# Refining a nanobody against a phage head-tail joining protein

The target, a phage head-tail joining protein from Paracoccaceae: MAQTQGAPLSRGKELLIRDRLVTFERRAETGRNALNEPTFTWAEIGRSWGAVENLGAQEQVALQTEGMVAAVRVLVLDTPLARSVSLVDRIRVLGETWDLVGRGPHAVRRGIFAFTAARASPGVAP

The starting nanobody: DVQLVESGGGLVQPGGSLRLSCAASESLLNFPIMAWYRQGPGEQRELVAVIFLSGSTSYADSVKGRFTISRDNAKNMVYLLMSNLRPEDTAVYYCNRKDGDPWGQGTQVTVSS

The predicted pose of the binder on its target:
């Protein structure tokens, strides 16, 4: 049987179940518009299995925009792909597109790389 | 500490347009969220618009469809294009990172006939 989820990595504090498909995307220039401004599209640069967790209370306060921004922590294996993702990139998970506001190795869980992901504004009309 | 210098304010008639600029003293790549705020006479400072490094934006309801925030990370500049200005848009406008200190001096926008 093919493995569709990542194996548990650590028994440090608790098992991490990475059961969400995380897709990483990067802007790729596609040309210029009628005003000679660059245009872009989002292209997939890779996928990883991940876990999605709520932020801690202090971190939620630091990111607060009441009612306009939802934020989560996304945990994936610490791989060259994960490390290549920067804050100008974005992720898709839970059927939504998320902007990145933080990244780095997980402080406690060995072999785990963490992203702090936020939605720009669920209620904004273009 | 980052220094932020706002400019581009002025006196404008209702219905007019202005483009505000914000120059940052260090790379904007250090600031995943940049924002414009405004403070009217005797009022609390309020969030007007935000922009992520990705280019995603969000606006206060009072300015949706009229204001556009943008950022040029290569030039360390953040902009606010304001269109169809109204007297209630009169305020000192500030740029800042979403959760940061210190604040710049701001730039005054006055909309009056």
């Amino acid at each position: 049987m093919a493995q569709t989820q990542g194996a548990p990595l650590s028994r440090g504090k608790e098992l991490l179940i990475r059961d969400r498909l995380v897709t990483f995307e990067r802007r790729a220039e596609t040309g210029r518009n009628a005003l000679n401004e660059p245009t872009f599209t989002w292209a997939e640069i890779g996928r990883s299995w991940g876990a999605v967790e709520n932020l801690g209370a202090q971190e939620q306060v630091a990111l607060q925009t009441e009612g306009m921004v939802a934020a989560v922590r996304v945990l994936v294996l610490d791989t060259p792909l994960a490390r290549s993702v920067s804050l100008v990139d974005r992720i898709r998970v839970l059927g939504e597109t998320w902007d990145l506001v933080g990244r780095g190795p997980h402080a406690v869980r060995r072999g785990i790389f963490a992203f702090t992901a936020a939605r720009a504004s669920p209620g904004v009309a273009p | 500490d980052v220094q932020l210098v706002e400019s581009g304010g002025g006196l404008v008639q209702p219905g007019g347009s202005l483009r505000l600029s914000c120059a940052a003293s260090e790379s904007l790549l250090n600031f995943p969220i940049m924002a414009w705020y405004r403070q009217g006479p005797g009022e609390q400072r309020e969030l007007v618009a935000v922009i992520f490094l990705s280019g995603s934006t969000s606006y206060a309801d009072s300015v949706k469809g009229r204001f556009t925030i943008s950022r040029d990370n290569a030039k360390n500049m953040v902009y606010l294009l304001m269109s169809n200005l109204r007297p209630e848009d009169t305020a000192v406008y500030y740029c800042n990172r979403k959760d940061g200190d210190p604040w710049g001096q701001g730039t005054q926008v006055t909309v009056s006939s």

Residues are numbered sequentially along each chain, not by an antibody scheme. The binder's CDR2 loop covers target L87, V88, V101, A118, A120 and M68, and hydrogen-bonds to target R27 and D99. CDR1 shares part of this surface, while CDR3 reaches target T65. All structures and outcomes here are computed predictions, with nothing measured in a lab.

## 1. S58->V + Y59->R

Binder S58 rests on target M68 and A120, and Y59 grazes target M68 and V124. All told, this mutant is predicted to bind far more strongly, and it becomes the working design.

Valine keeps serine's neighbours and probably suits their nonpolar character better. Binder R59 hydrogen-bonds to the backbone of target A125 and P126, and the framework gains contacts too. Either change could be responsible.

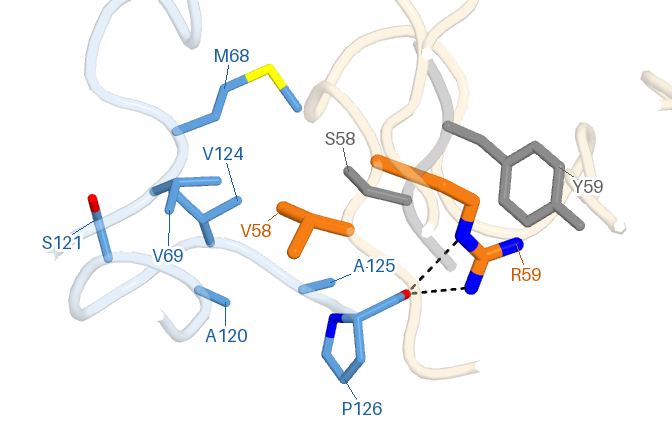
S58->V + Y59->R near target M68, A120, A125 and P126, with old side chains gray, new ones orange and target residues blue. In every panel, a dashed line is a polar contact in that particular model; the discussion ignores those that don't recur across predictions.

## 2. F52->Y + S56->L

Binder F52 lies against target V69, D99, V101 and A118, while S56 hydrogen-bonds to target D99. Modelling the pair suggests much poorer binding.

No reliable pose emerges. Burying a new hydroxyl and removing a hydrogen bond could both be costly.

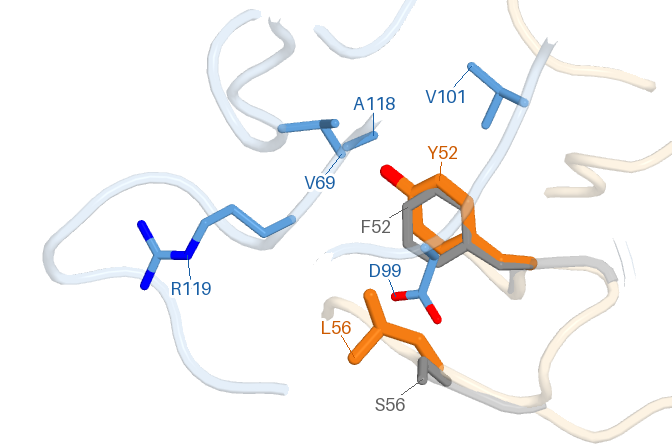
F52->Y + S56->L laid onto the earlier pose, near target D99 and V101.

## 3. F52->E + D99->G

Binder F52 covers the patch around target V101, and the binder's own D99, in CDR3, brushes target A62 and Q64. The predicted consequence is that binding worsens sharply.

The mutant cannot be placed with confidence, perhaps because glutamate brings charge onto a largely nonpolar patch beside target D99.

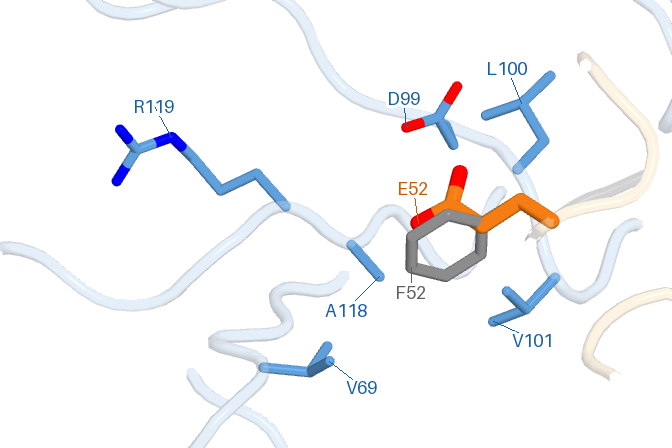
F52->E laid onto the earlier pose, near target V69, D99 and V101.

## 4. F52->Y + V58->M

Binder F52 occupies that same patch, and V58 touches target M68 and A120. Overall, this mutant is expected to bind far more weakly.

Tyrosine loses target V69. Methionine reaches more residues, yet the framework loses contacts with target E66 and M68, suggesting that extra bulk shifts the fit.

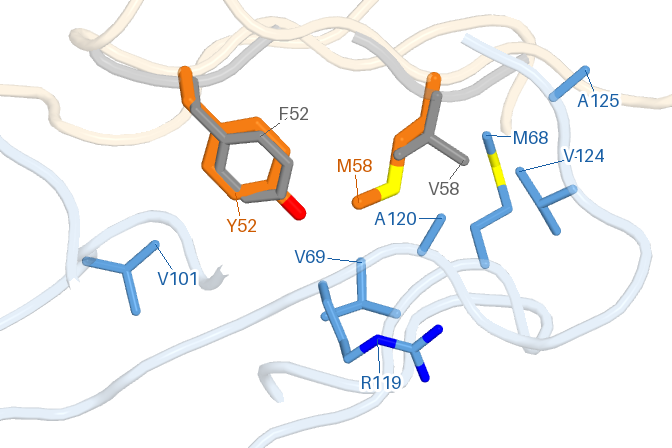
F52->Y + V58->M near target M68, V69 and V101.

## 5. F52->Y + L53->M

Binder F52 sits by target V69, and L53 rests on target L87 and V88. The calculation suggests much poorer binding.

Methionine keeps leucine's partners, but tyrosine again loses target V69. Three poor mutants share tyrosine, which implicates its hydroxyl without isolating it.

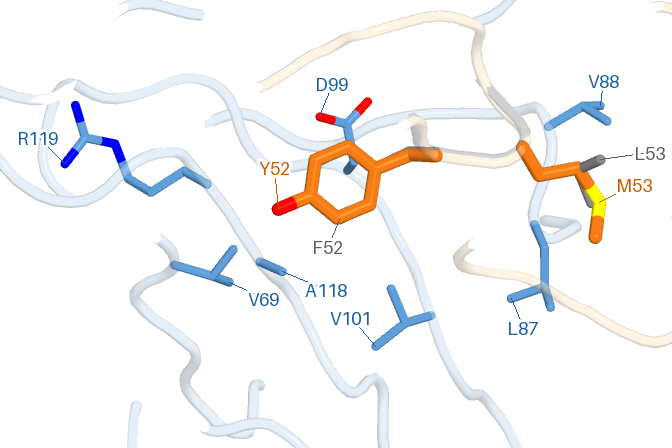
F52->Y + L53->M near target V69, L87 and V88.

## 6. S54->T + D99->R

Binder S54 touches target W42 and hydrogen-bonds to target R27 and D99. Binder D99 skims target A62 and Q64. Predicted binding improves, and both changes join the working design.

Threonine keeps both bonds and adds packing against target D99, while binder R99 forms a backbone hydrogen bond with target A62. Either addition may help.

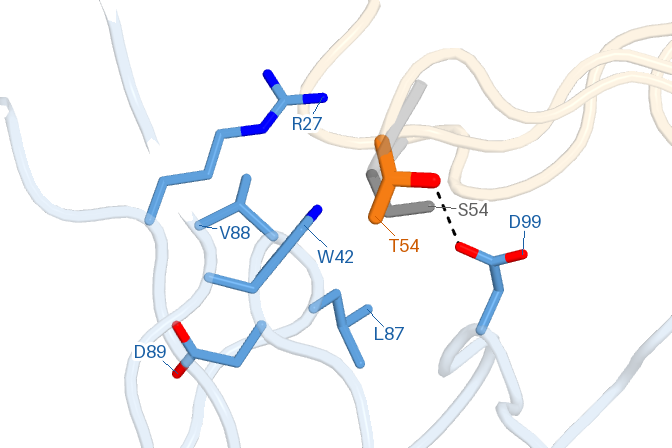
S54->T near target R27, W42 and D99.

## 7. V58->S + K98->Q

Binder V58 lies on target M68 and A120, and CDR3's K98 grazes target A62 and Q64. All told, the mutant is predicted to bind far more weakly.

Both new residues hydrogen-bond to the target backbone, but serine loses target A120 and binder R59 loses both its bonds. The new polar contacts apparently cannot compensate.

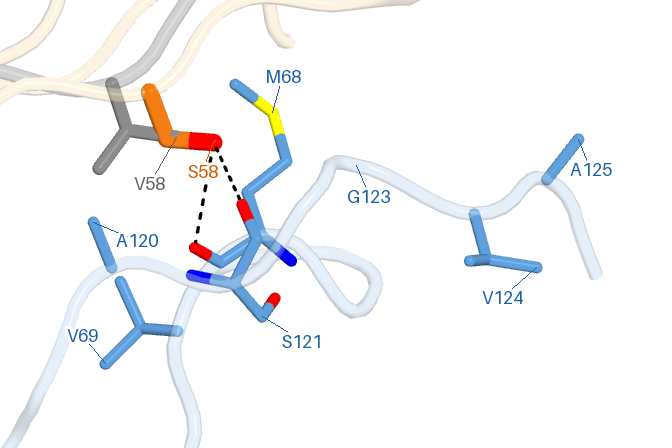
V58->S near target M68, A120 and A125.

## 8. I33->L + K98->G

Binder I33, in CDR1, contacts target V101, while K98 only brushes target A62 and Q64. Modelling suggests better binding, so both changes are carried forward.

Leucine still meets target V101, and glycine makes only faint contact. These similar contacts do not explain the gain.

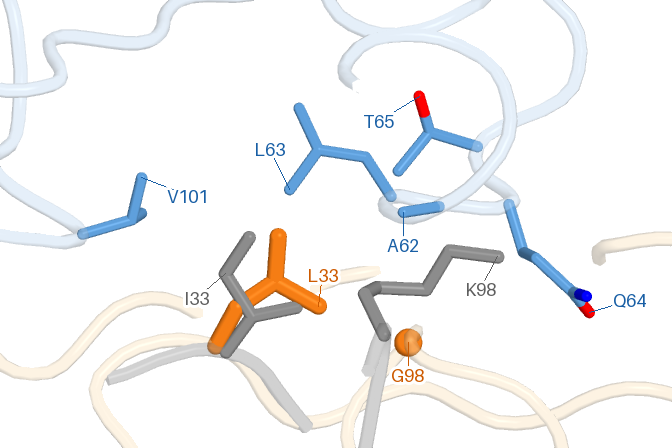
I33->L + K98->G near target A62, Q64 and V101.

## 9. L53->T + T54->I

Binder L53 covers target L87 and V88, and T54 bonds to target R27 and D99. With these changes, predicted binding worsens greatly.

The shorter threonine loses target V88. Isoleucine picks it up but cannot hydrogen-bond to target D99. The site seems to prefer a nonpolar residue at binder position 53 and a hydroxyl at 54.

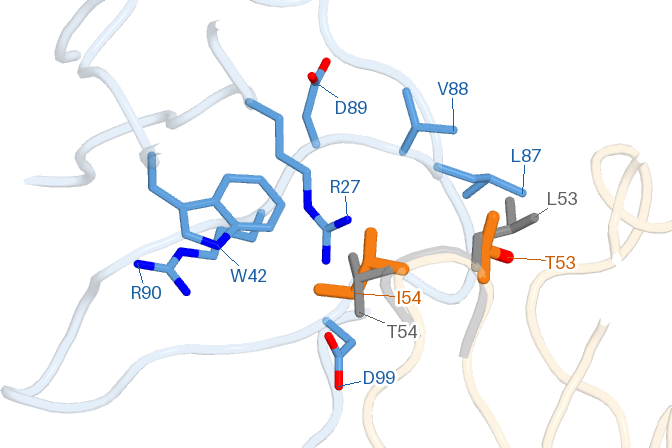
L53->T + T54->I near target W42, V88 and D99.

## 10. L33->F + T57->V

Binder L33 touches target V101, and CDR2's T57 skims target P126. On balance, this mutant is expected to bind far more weakly.

Phenylalanine meets target T65 instead of V101, while valine stays peripheral. The ring may be too large for leucine's place.

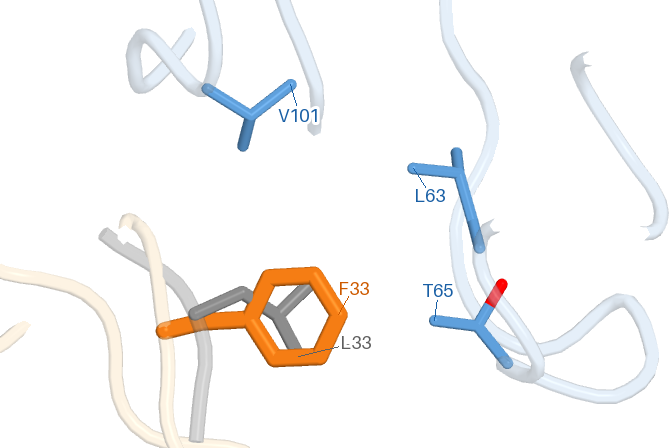
L33->F near target T65 and V101.

## 11. S56->F + R59->Y

Binder S56 bonds to target D99, and R59 to target A125 and P126. The calculation points to much poorer binding.

Phenylalanine finds target A120, and tyrosine makes only glancing contacts. Losing all three hydrogen bonds probably outweighs the new packing.

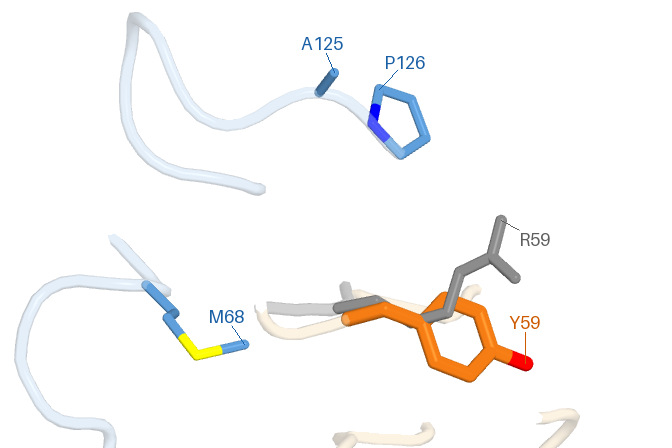
R59->Y near target M68, A125 and P126.

## 12. V58->K + G98->F

Binder V58 contacts target M68, A120 and V124, while G98 grazes target A62 through Q64. Here, predicted binding falls steeply.

Lysine loses target V124, and phenylalanine settles on target L63. Binder framework residues Y37 and L47 lose their hydrogen bonds, so the larger side chains may displace this edge.

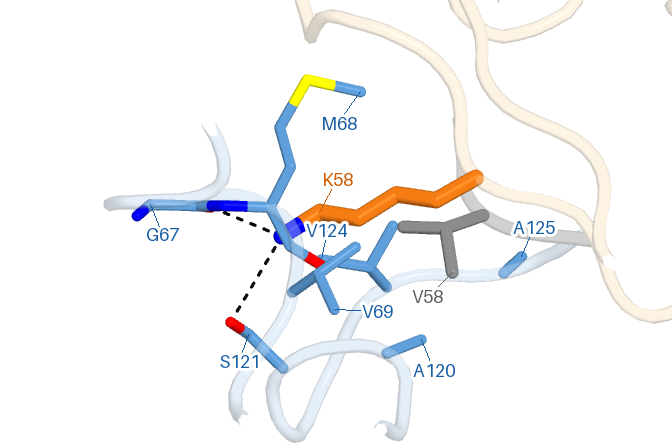
V58->K near target M68, A120 and V124.

## 13. G55->W + S56->Y

Binder G55 has no consistent partner, and S56 bonds to target D99. All told, the mutant is predicted to bind far more weakly.

Tryptophan reaches target P38 and F40, and tyrosine bonds to the backbone of target A120. However, serine's bond disappears, along with binder L33 and V50 packing. The large rings may unseat the loop.

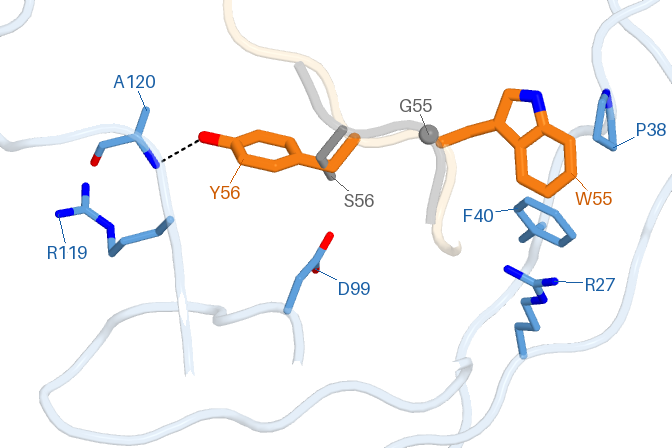
G55->W + S56->Y near target P38, F40, D99 and A120.

## 14. F52->R + S56->G

Binder F52 and S56 both meet target D99, one by packing and one by a hydrogen bond. Modelling suggests much poorer binding.

There is no dependable pose to inspect. Arginine could in principle pair with aspartate, but losing both ring and hydroxyl probably costs more.

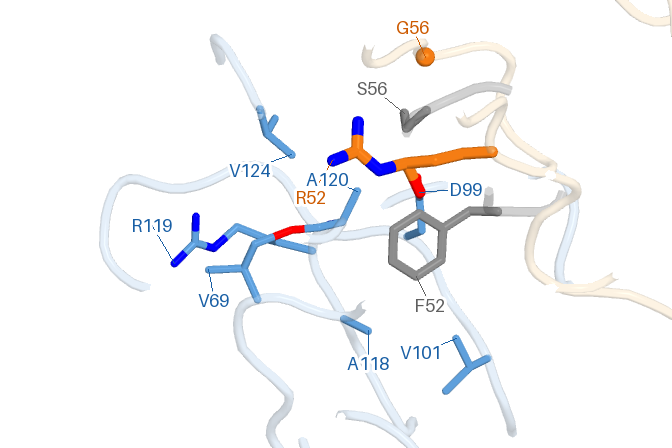
F52->R + S56->G laid onto the earlier pose, near target D99 and V101.

## 15. F52->V + R99->T

Binder F52 spans target V69, D99, V101 and A118, while R99 now only brushes target A62 through Q64. The computed consequence is far weaker binding.

Valine retains only target D99, and threonine remains marginal. Valine is probably too short to cover the patch.

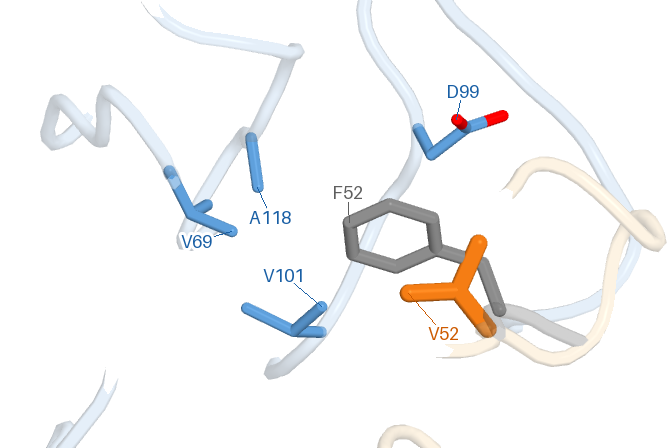
F52->V near target V69, D99, V101 and A118.

## 16. T54->K + G55->N

Binder T54 bonds to target R27 and D99, while G55 has no lasting contact. Overall, this mutant is expected to bind far more weakly.

Lysine loses both bonds and puts positive charge beside target R27, a likely repulsion. Asparagine finds no steady partner.

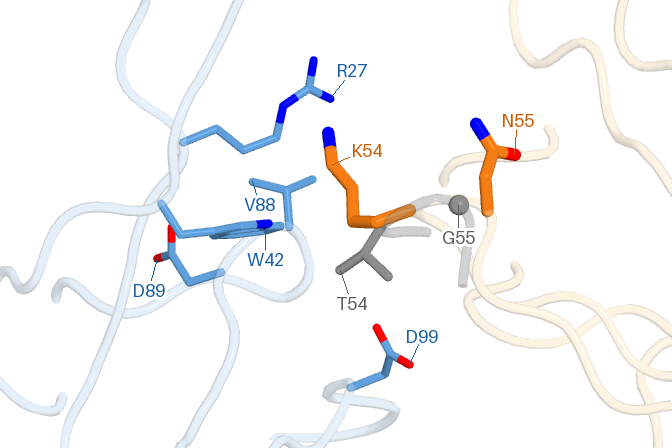
T54->K + G55->N near target R27, W42 and D99.

## 17. F52->L + R99->K

Binder F52 fills the patch around target V101, and R99 skims target A62 through Q64. The calculation suggests much poorer binding.

Lysine makes a backbone bond to target A62, but leucine touches only target D99, and binder T54 and R59 lose bonds. Hydrophobicity alone seems unable to replace the flat ring.

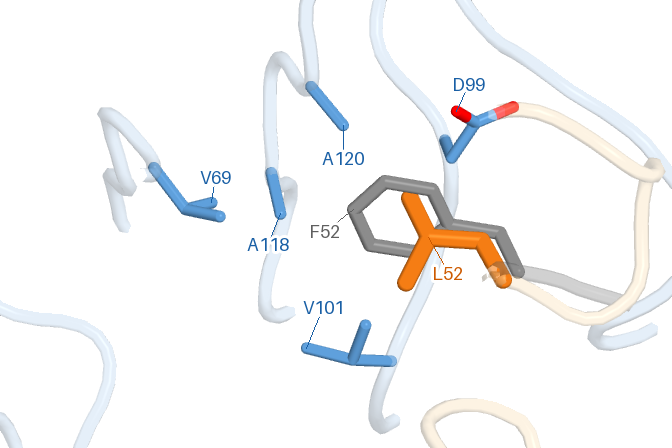
F52->L near target V69, D99, V101 and A118.

## 18. R59->Y + R99->D

Binder R59 bonds to target A125 and P126, and R99 lightly touches target A62 through Q64. With both starting residues restored, predicted binding worsens.

Tyrosine loses both bonds and aspartate stays peripheral. Binder K64 gains a bond to target A125, apparently too little to compensate.

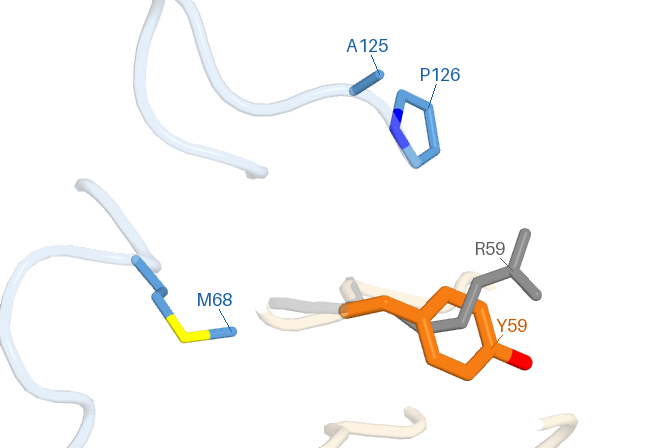
R59->Y near target M68, A125 and P126.

## What this target wants

The best design is mutant 8, predicted to bind far better than the start. It carries I33->L + S54->T + S58->V + Y59->R + K98->G + D99->R.

Its sequence: DVQLVESGGGLVQPGGSLRLSCAASESLLNFPLMAWYRQGPGEQRELVAVIFLTGSTVRADSVKGRFTISRDNAKNMVYLLMSNLRPEDTAVYYCNRGRGDPWGQGTQVTVSS

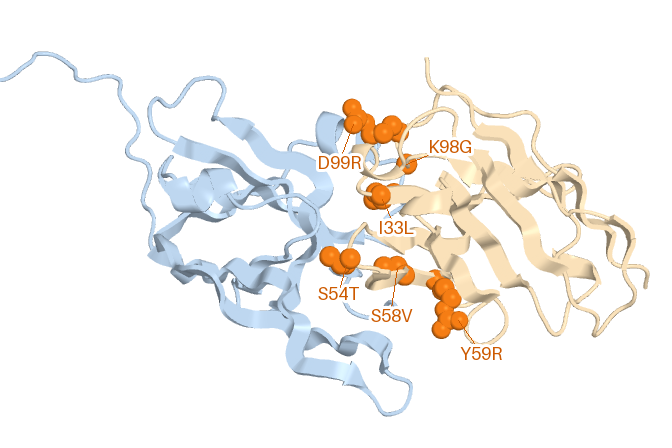
The final complex, with the target pale blue, the binder pale orange and side chains that differ from the start as orange spheres.

Because changes come in pairs, preferences at single positions are inferences. The predictions favor an interface carried by CDR2: phenylalanine at binder position 52 over target V69, V101 and A118, leucine at 53 on target L87 and V88, and small hydroxyl side chains at 54 and 56 for target D99. They also favor compact, nonpolar valine at 58 and arginine at 59 to hold the end of the target chain.

Around that core, binder P32 and an aliphatic residue at 33 cover target V101, while framework Y37 and L47 bond to target Q64 and E66. Glycine at 98 and arginine at 99 accompany predicted gains despite little contact.

The predictions disfavor replacing binder F52, even with tyrosine, placing positive charge beside target R27, and adding bulk at binder positions 33, 55, 56 or 58. Extra contacts tend to fare badly when they cost existing packing and hydrogen bonds.